# Designing a minibinder against an aminoglycoside phosphotransferase domain

The target is an aminoglycoside phosphotransferase domain-containing protein from Pseudomonadota.

Target sequence: MAACPELVDATFAILASGWHSTAVEVGGRWVFKFPRGAEAEAALLREAAVLRLVRPAVSLPVPAPQVFAGPPLFSRHEKLPGGYLLGEDYRRLDEPARQAVGDALGRFYAELHRLPPARMRAVGALPVRPWESPAAMRRRALPLLPAAWRERAERLVREYAKLPADPLGSIFGFFDGHGWNMAFDSEAGRLNGVYDFADAGIGPLHQEFIYSAFIDADLTERIVAAYERFSGRRLERRRIALLTAAHRLSELAELADEPRHLPDMLAGALDGLALAEAQGLA

Starting binder sequence: MKRLKKFIEFTKDELKKLAKQLEYVLDLFEEGDDDLTEDEFKELVKIYQYLEKELDDNDDDFIIIKVKL

A model of the two together, with the target as the first chain:
């Protein structure tokens, strides 16, 4: 890995952020978000509007951003305390702590999905961003896979292409519930909240449950079980596994021409295929 | 996707925009009612100064900044 310039001042940090905005942490207390372009500006306004409705409706802490209209436009919110919830952090947790995290997230999703989609659209929520098509996955992702995996991936893409509409419909969801969007207290084993609602929107219900596999498949099982208890709905685990693998192939296809992302995208795609294979797919 | 990033790549124009955004924030909070502490304001000044230095010292089309985890 090539060396890169770095920030050495421990009193400020440019945080990892999505493609659209740069997040800057100040004093361990504030997060500023600076849009990189017009699309990011619109997303920042939508995020703030959505969070005004989400925050009183859910049991997990979420950000309360203040938008400064400018120009230039930016937002500021109080930092949720904690670090990321990565796979190694999760796997060090004992059984009660793993269950508590699963319960907190399953409850959070059940609460979130009760927000009426029409109301969320009225404040600006959009459909979730579309994935790459099965044709694009075949053209752009499959050739990048090791030869031993290509037939399995083709079978998975075929199953994904035939997948009927989500039987539980569309809901307003977070759709970004991986560990880099979590404020986790590793000492206490406690999830303090979730953040970055830039990608929250209207989407298929089962799609909500694909992101925790970036942490650990065990956590996904606990989230799903908790969600079923809190919502009274039954989820199709096979569908979640299929969507997980398809999502990883979509990301690989999307970033196929980006060599600095390719090793991580390939690893993610193989992980998704392995999880799908464990569920009797591909 | 931010779960992949330990580095942020900026074009020179993108970094100039971020520096201008920070300059505006500094001007706004220097004059305004808000609850930034003096130390927090100074941290913003350090970030702004860092970006200005990177812009001055770097002729590359892209500038890579390592992010804190």

All structures and outcomes here are computed, so the rankings reflect predictions and not measured affinities.

## The N-terminal loop and the two helices

Round 1 makes two substitutions in the starting binder, Arg3→Glu and Ile47→Ala, with no clear predicted effect. Arg3, in the N-terminal loop, lies against the target's His178, Trp180 and Phe214 and forms a salt bridge with Glu251. Glutamate gives these up and sits beside a like charge, the target's Asp264. On the second helix, Ala47 still touches the target's Phe12. The pose shifts, and the contacts don't explain why the charge reversal is tolerated. The starting design remains the reference.

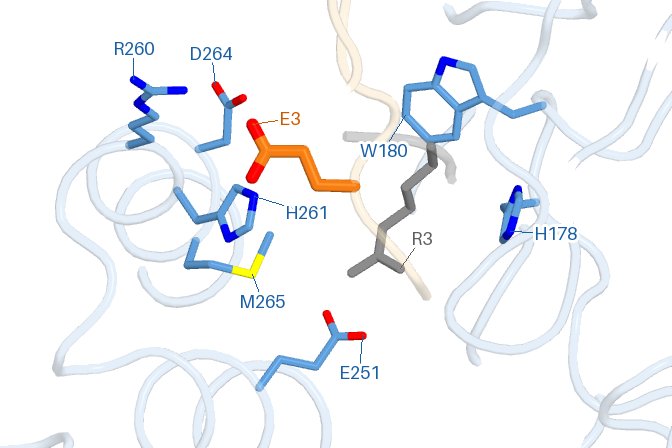
Arg3→Glu near the target's Trp180, Glu251 and Asp264, with the old side chain in gray, the new one in orange and target residues in blue. These views use one predicted model apiece and draw its polar contacts as dashes; the text counts only contacts that most of the models share.

Round 2 pairs Phe29→Trp with Glu43→Ser and ranks lower. Phe29, on the first helix, meets an aromatic patch made of the target's Phe32, Phe68 and Phe74, but the larger tryptophan finds no stable contact. On the second helix, Ser43 trades glutamate's contacts with the target's Val26 and Gly27 for a hydrogen bond to Thr11 and packing against Phe12. Losing aromatic packing is a plausible cause, though either substitution could be responsible.

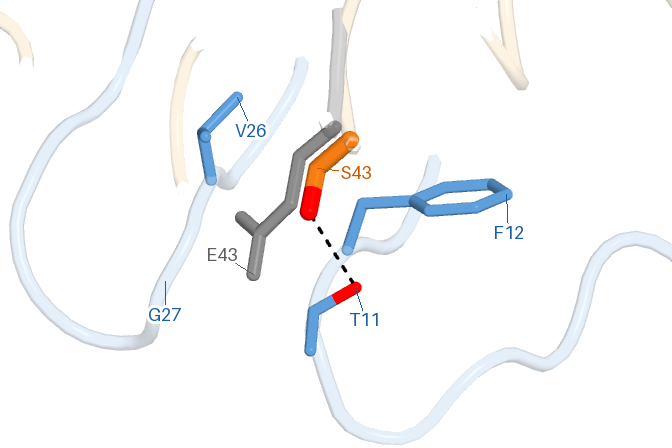
Glu43→Ser with the target's Thr11, Phe12, Val26 and Gly27.

Round 3 tries Lys2→Tyr and Lys66→Arg, and the ranking holds level. Tyr2 gives up lysine's links to the target's Asp196 and Asn181 but hydrogen-bonds to Asp176. On the second strand, Arg66 loses a backbone hydrogen bond to the target's Pro5 and a salt bridge to Glu6, and only grazes Thr11 and Phe12. Neither lysine seems essential, and the reference is unchanged.

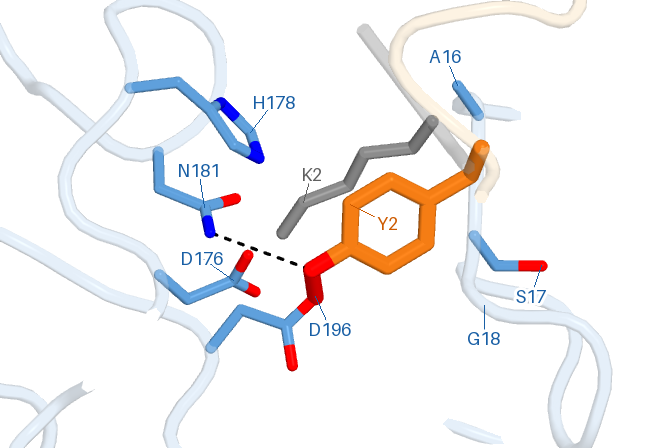
Lys2→Tyr among the target's Gly18, Asp176, Asn181 and Asp196.

Round 4 combines Arg3→Tyr and Tyr50→Phe for a predicted gain. Tyr3 leaves arginine's salt bridge behind and rests against the target's Trp19, Leu255 and His261, surfaces that suit a broad ring. Phe50, on the second helix, keeps the target's Phe12 and exchanges Leu7 for Val8 and Ala10, a greasy setting where a hydroxyl may offer little. The credit can't be divided, and both substitutions enter the new reference.

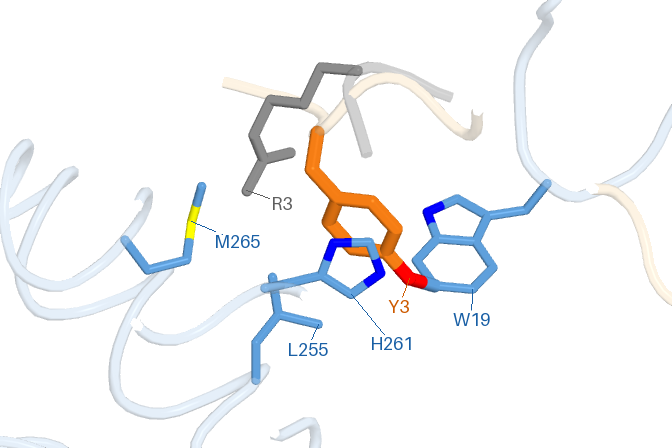
Arg3→Tyr, with the old binder laid onto the new pose, beside the target's Trp19, Leu255, His261 and Met265.

## The first helix, the first strand and the terminal loops

Round 5 introduces Phe29→Lys and Val67→Ile, and the predicted loss is large. In the reference, Phe29 contacts the target's Phe68, Phe74 and Arg76. Lysine, like tryptophan before it, makes no lasting contact, and its charge is a poor match for that surface. In the C-terminal loop, Val67 nestles against the target's Ile14, Leu15 and Ala16, whereas isoleucine only brushes Ile14 and Leu15. The pose moves, and both weakened hydrophobic sites may contribute.

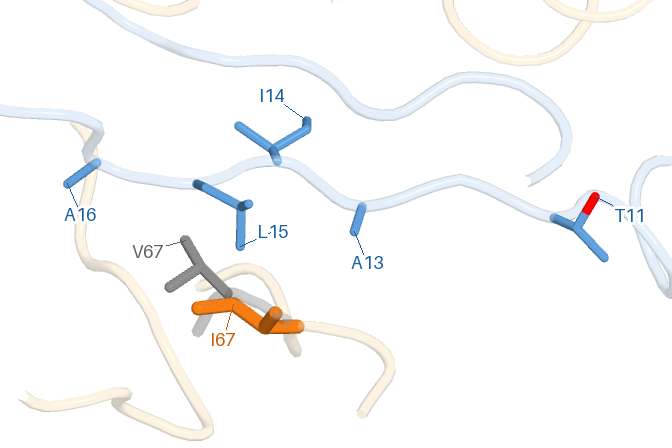
Val67→Ile beside the target's Ile14, Leu15 and Ala16.

With Leu18→Ile and Glu54→Met in round 6, the predicted effect is negative. Leu18, on the first helix, reaches both Thr22 and Phe34 of the target, while isoleucine keeps only Thr22. Met54, on the second helix, touches the target's Val8 just as glutamate does. The likelier culprit is isoleucine, which branches closer to the backbone and fills space differently, but the pair isn't separated.

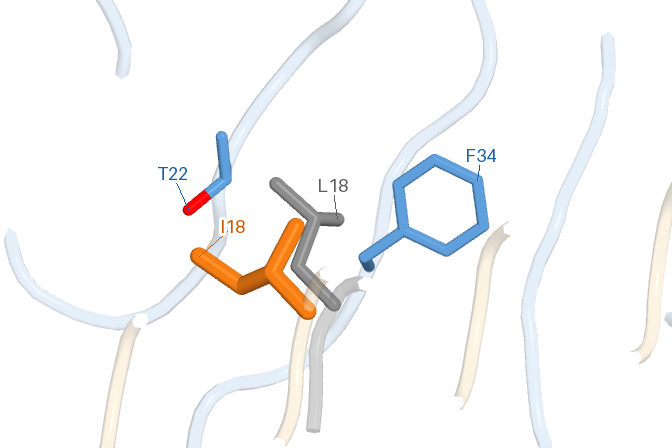
Leu18→Ile with the target's Thr22 and Phe34.

Round 7 tests Lys5→Arg alone, and the design ranks about the same. Both side chains lean on the target's Trp19 from the N-terminal loop. Arginine adds a hydrogen bond to the backbone of the target's Gly18 but also brings its positive charge close to Arg36. These effects may cancel, and the reference keeps lysine.

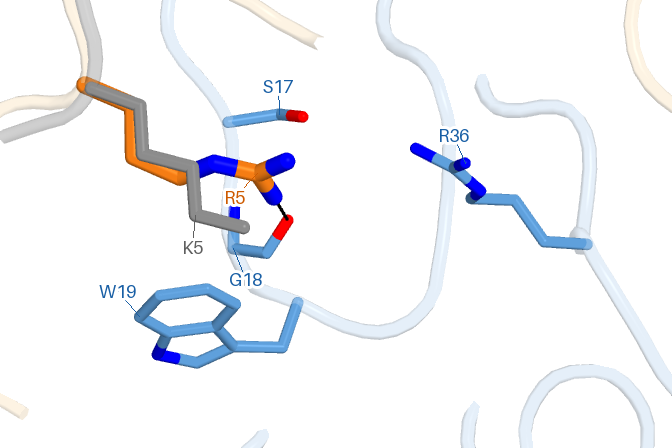
Lys5→Arg near the target's Gly18, Trp19 and Arg36.

Round 8 makes the single substitution Phe10→Gln, which ranks far lower. Phe10, on the first strand, lies against the target's Arg36, and an aromatic face is a good partner for arginine's flat, charged end. Glutamine loses this contact and scarcely reaches the target's Thr22. The neighboring binder residue, Glu9, also loses its backbone hydrogen bond to Arg36, suggesting that the ring helps seat the strand.

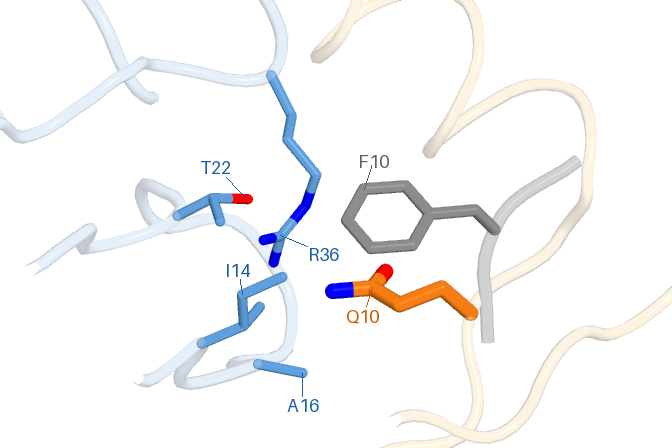
Phe10→Gln with the target's Ile14, Ala16, Thr22 and Arg36.

In round 9, Leu4→Pro has a positive predicted effect. Leucine touches the target's Ala16, Tyr84 and Trp180, and proline retains only Trp180. Nearby, the binder's Met1 loses a hydrogen bond to the target's Glu251 but picks up His261 and Met265, and Lys2 hydrogen-bonds to the backbone of the target's Phe175. Proline restricts the backbone, so it may help by shaping the N-terminal loop. Pro4 joins the reference.

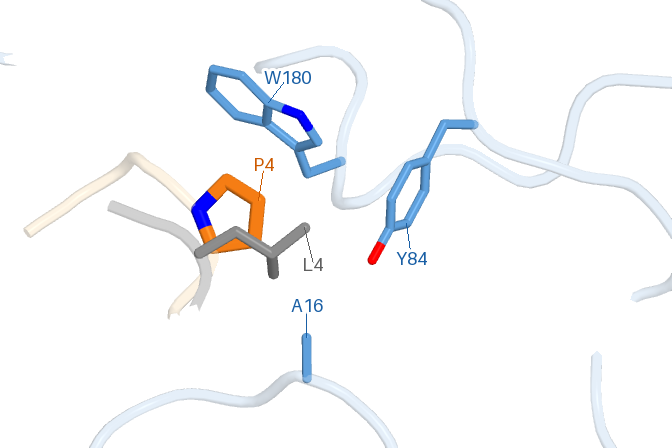
Leu4→Pro with the target's Ala16, Tyr84 and Trp180.

## The loop between the helices and the target's N-terminal stretch

Round 10 brings Asp34→Ala together with Lys66→Gln, and the result is a predicted loss. Asp34, in the loop between the helices, makes only glancing contact with the target's Arg76, and alanine has no consistent partner. Gln66 preserves the backbone hydrogen bonds to the target's Val8, Ala10 and Thr11 but no longer touches Asp9. The binder's Phe29, Leu36 and Ile47 also lose some packing. These scattered changes don't point to a single cause.

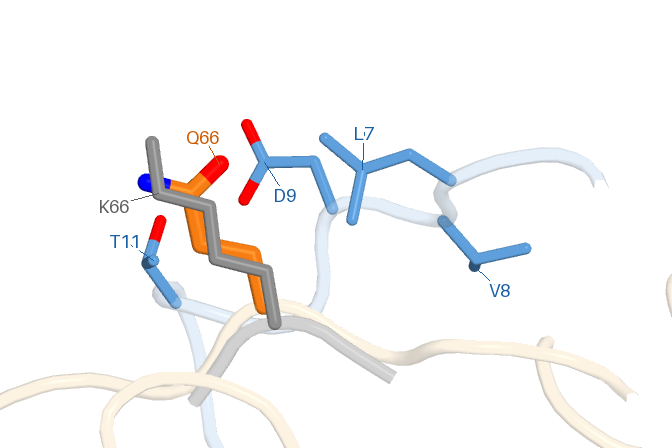
Lys66→Gln along the target's Leu7, Val8, Asp9 and Thr11.

Round 11 tries Asp34→Leu with Glu43→Ala, and the design ranks higher. Leu34 reaches the target's Phe32, Phe68 and Arg76, bringing hydrophobic bulk to the aromatic patch that neither aspartate nor alanine supplies. Ala43 leaves the target's Val26 and Gly27 and settles against Thr11 and Phe12 as the pose shifts. Leucine is an appealing explanation, especially as a small residue at 43 also featured in round 2's loss, but neither substitution is tested alone. Both are carried into the reference.

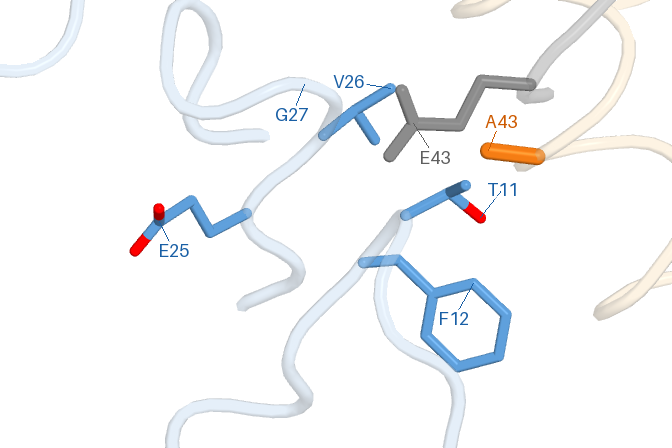
Glu43→Ala with the target's Thr11, Phe12, Val26 and Gly27.

## Position 47 on the second helix

Round 12 revisits Lys5→Arg and Ile47→Ala, now together, and they rank lower. Lys5 touches the target's Ala16 in this reference, while arginine again finds Gly18 and Trp19 and sits close to the like charge of Arg36. Ile47 now spans the target's Leu7 and Phe12, but alanine reaches only Phe12. The pose shifts too. Since Arg5 was neutral earlier, suspicion falls on the shortened side chain at 47.

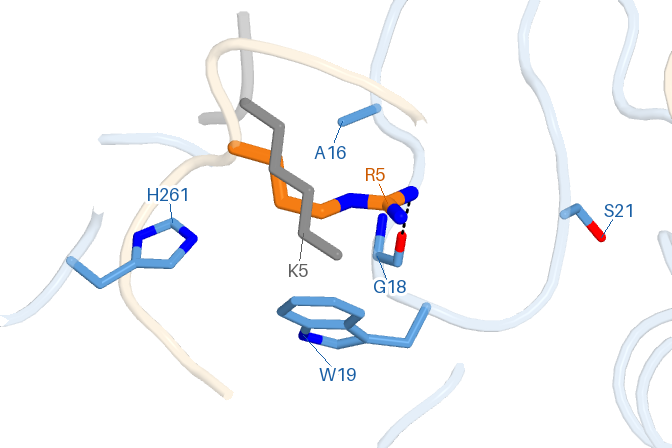
Lys5→Arg near the target's Ala16, Gly18 and Trp19.

Round 13 isolates Ile47→Ala, and the predicted effect is negative. The contact with the target's Leu7 disappears again, and farther away the binder's Glu14 and Lys17 lose their packing against the target's Arg36. In round 1, where alanine was tolerated alongside Glu3, Ile47 had only Phe12 as a partner. Its bulk seems to matter once the pose lets it reach Leu7 too.

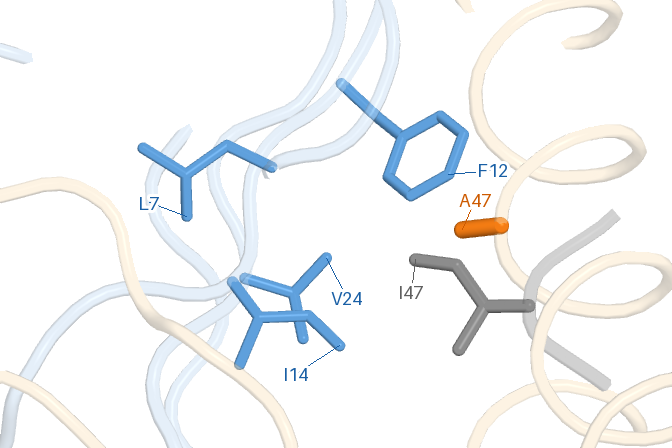
Ile47→Ala with the target's Leu7, Phe12, Ile14 and Val24.

Round 14 combines Phe10→Tyr with Ile47→Ala and gives a predicted loss. Unlike glutamine, tyrosine keeps a ring against the target's Arg36, and its hydroxyl adds a hydrogen bond to Thr22. Ala47 once more misses the target's Leu7, and the pose moves. Because Ala47 ranks lower by itself, this says little against tyrosine, except that it doesn't make up the deficit.

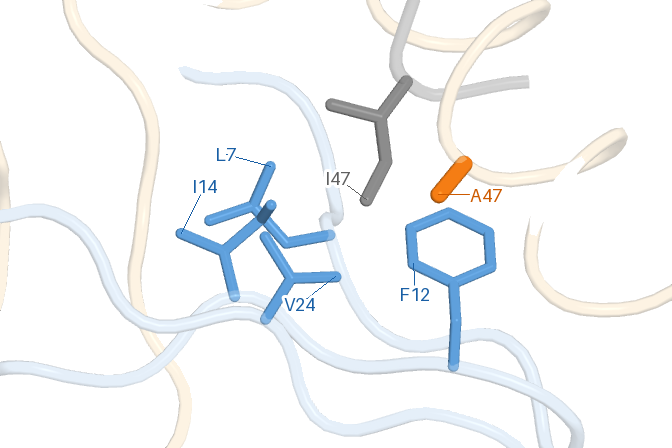
Ile47→Ala, in the design that also carries Tyr10, beside the target's Leu7 and Phe12.

## The strands and the first helix

Round 15 changes Ile8→Glu, with a strongly negative predicted effect. Ile8, on the first strand, rests on the target's Ala16. Glutamate swaps that contact for a hydrogen bond to the target's Ser17 and a salt bridge to Arg36, while the binder's Tyr3, Lys5 and Glu14 all lose packing. The new polar links look attractive, but they probably can't repay the cost of putting a charge in a hydrophobic spot.

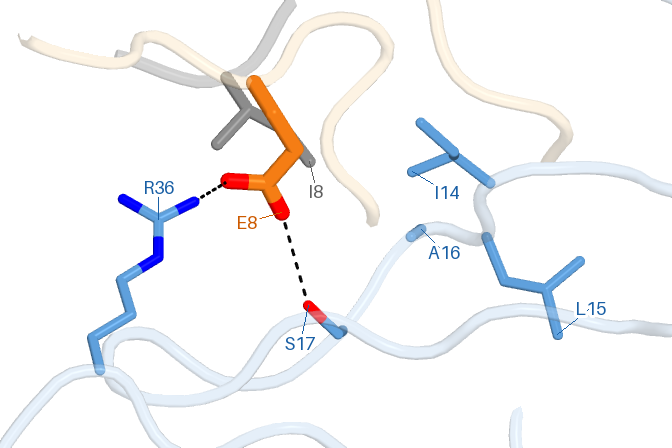
Ile8→Glu with the target's Ala16, Ser17 and Arg36.

Round 16 pairs Leu28→Ser with Ile64→Glu and ranks far lower. Leu28, on the first helix, covers the target's Phe68 and Phe74, while the small, polar serine holds on to neither. On the second strand, Glu64 keeps isoleucine's contact with the target's Cys4 and adds a salt bridge to Arg260. Uncovering the aromatic patch is a likely cause, although losing isoleucine could also unsettle the strand.

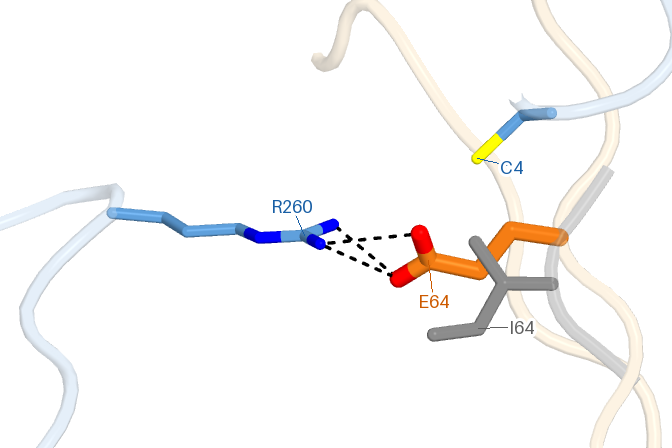
Ile64→Glu with the target's Cys4 and Arg260.

Round 17 tests Lys17→Leu, and the prediction is essentially unchanged. Leucine preserves the first helix's packing against the target's Arg36 but can't form lysine's salt bridge with Glu41. Elsewhere, the binder's Lys66 gains a salt bridge to the target's Glu6. The link to Glu41 appears dispensable, and the reference stays as it is.

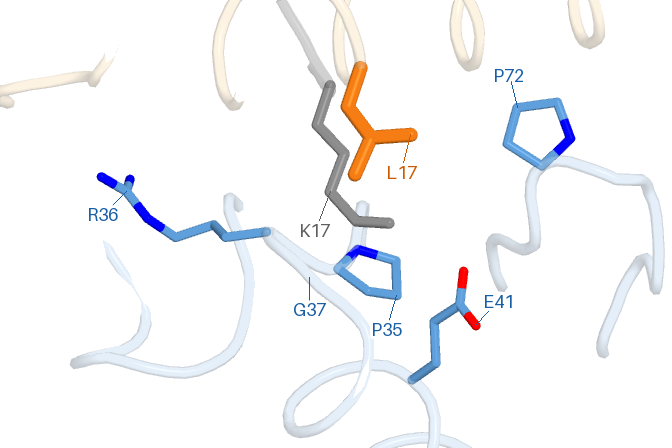
Lys17→Leu beside the target's Arg36 and Glu41.

## What the target wants from a binder

The best design is the reference from round 11, carrying Arg3→Tyr, Leu4→Pro, Asp34→Leu, Glu43→Ala and Tyr50→Phe. It ranks far higher than the start, and its interface is predicted with confidence.

Final binder sequence: MKYPKKFIEFTKDELKKLAKQLEYVLDLFEEGDLDLTEDEFKALVKIYQFLEKELDDNDDDFIIIKVKL

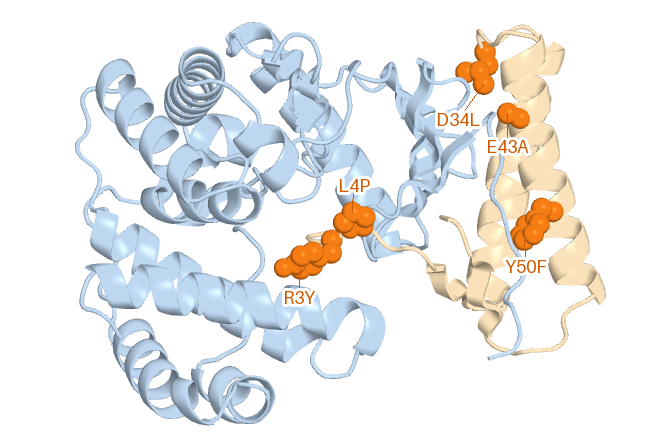
The whole final complex, with the target in pale blue, the binder in pale orange and side chains that differ from the start as orange spheres.

The predictions favor hydrophobic cover for the target's Phe32, Phe34, Phe68 and Phe74, supplied by the binder's Leu18, Leu22, Tyr24, Val25, Leu28 and Leu34. Both designs that replace Phe29 rank lower, though each has a second substitution and Phe29 makes no steady contact in the final model. Along the second helix, the favored set is a small Ala43 with bulky, nonpolar Ile47 and Phe50, facing the target's Leu7 and Phe12.

Single substitutions give the clearest guidance. Besides bulk at 47, they favor an aromatic ring at binder position 10 against the target's Arg36, a hydrophobic side chain at 8 against Ala16, and proline at 4, which joins Tyr3 against the target's Trp180. The binder's Lys5 and Lys17 each tolerate the replacement tried.

The main thing the predictions discourage is shrinking these hydrophobic anchors or making them polar or charged, even when the exchange offers a new salt bridge.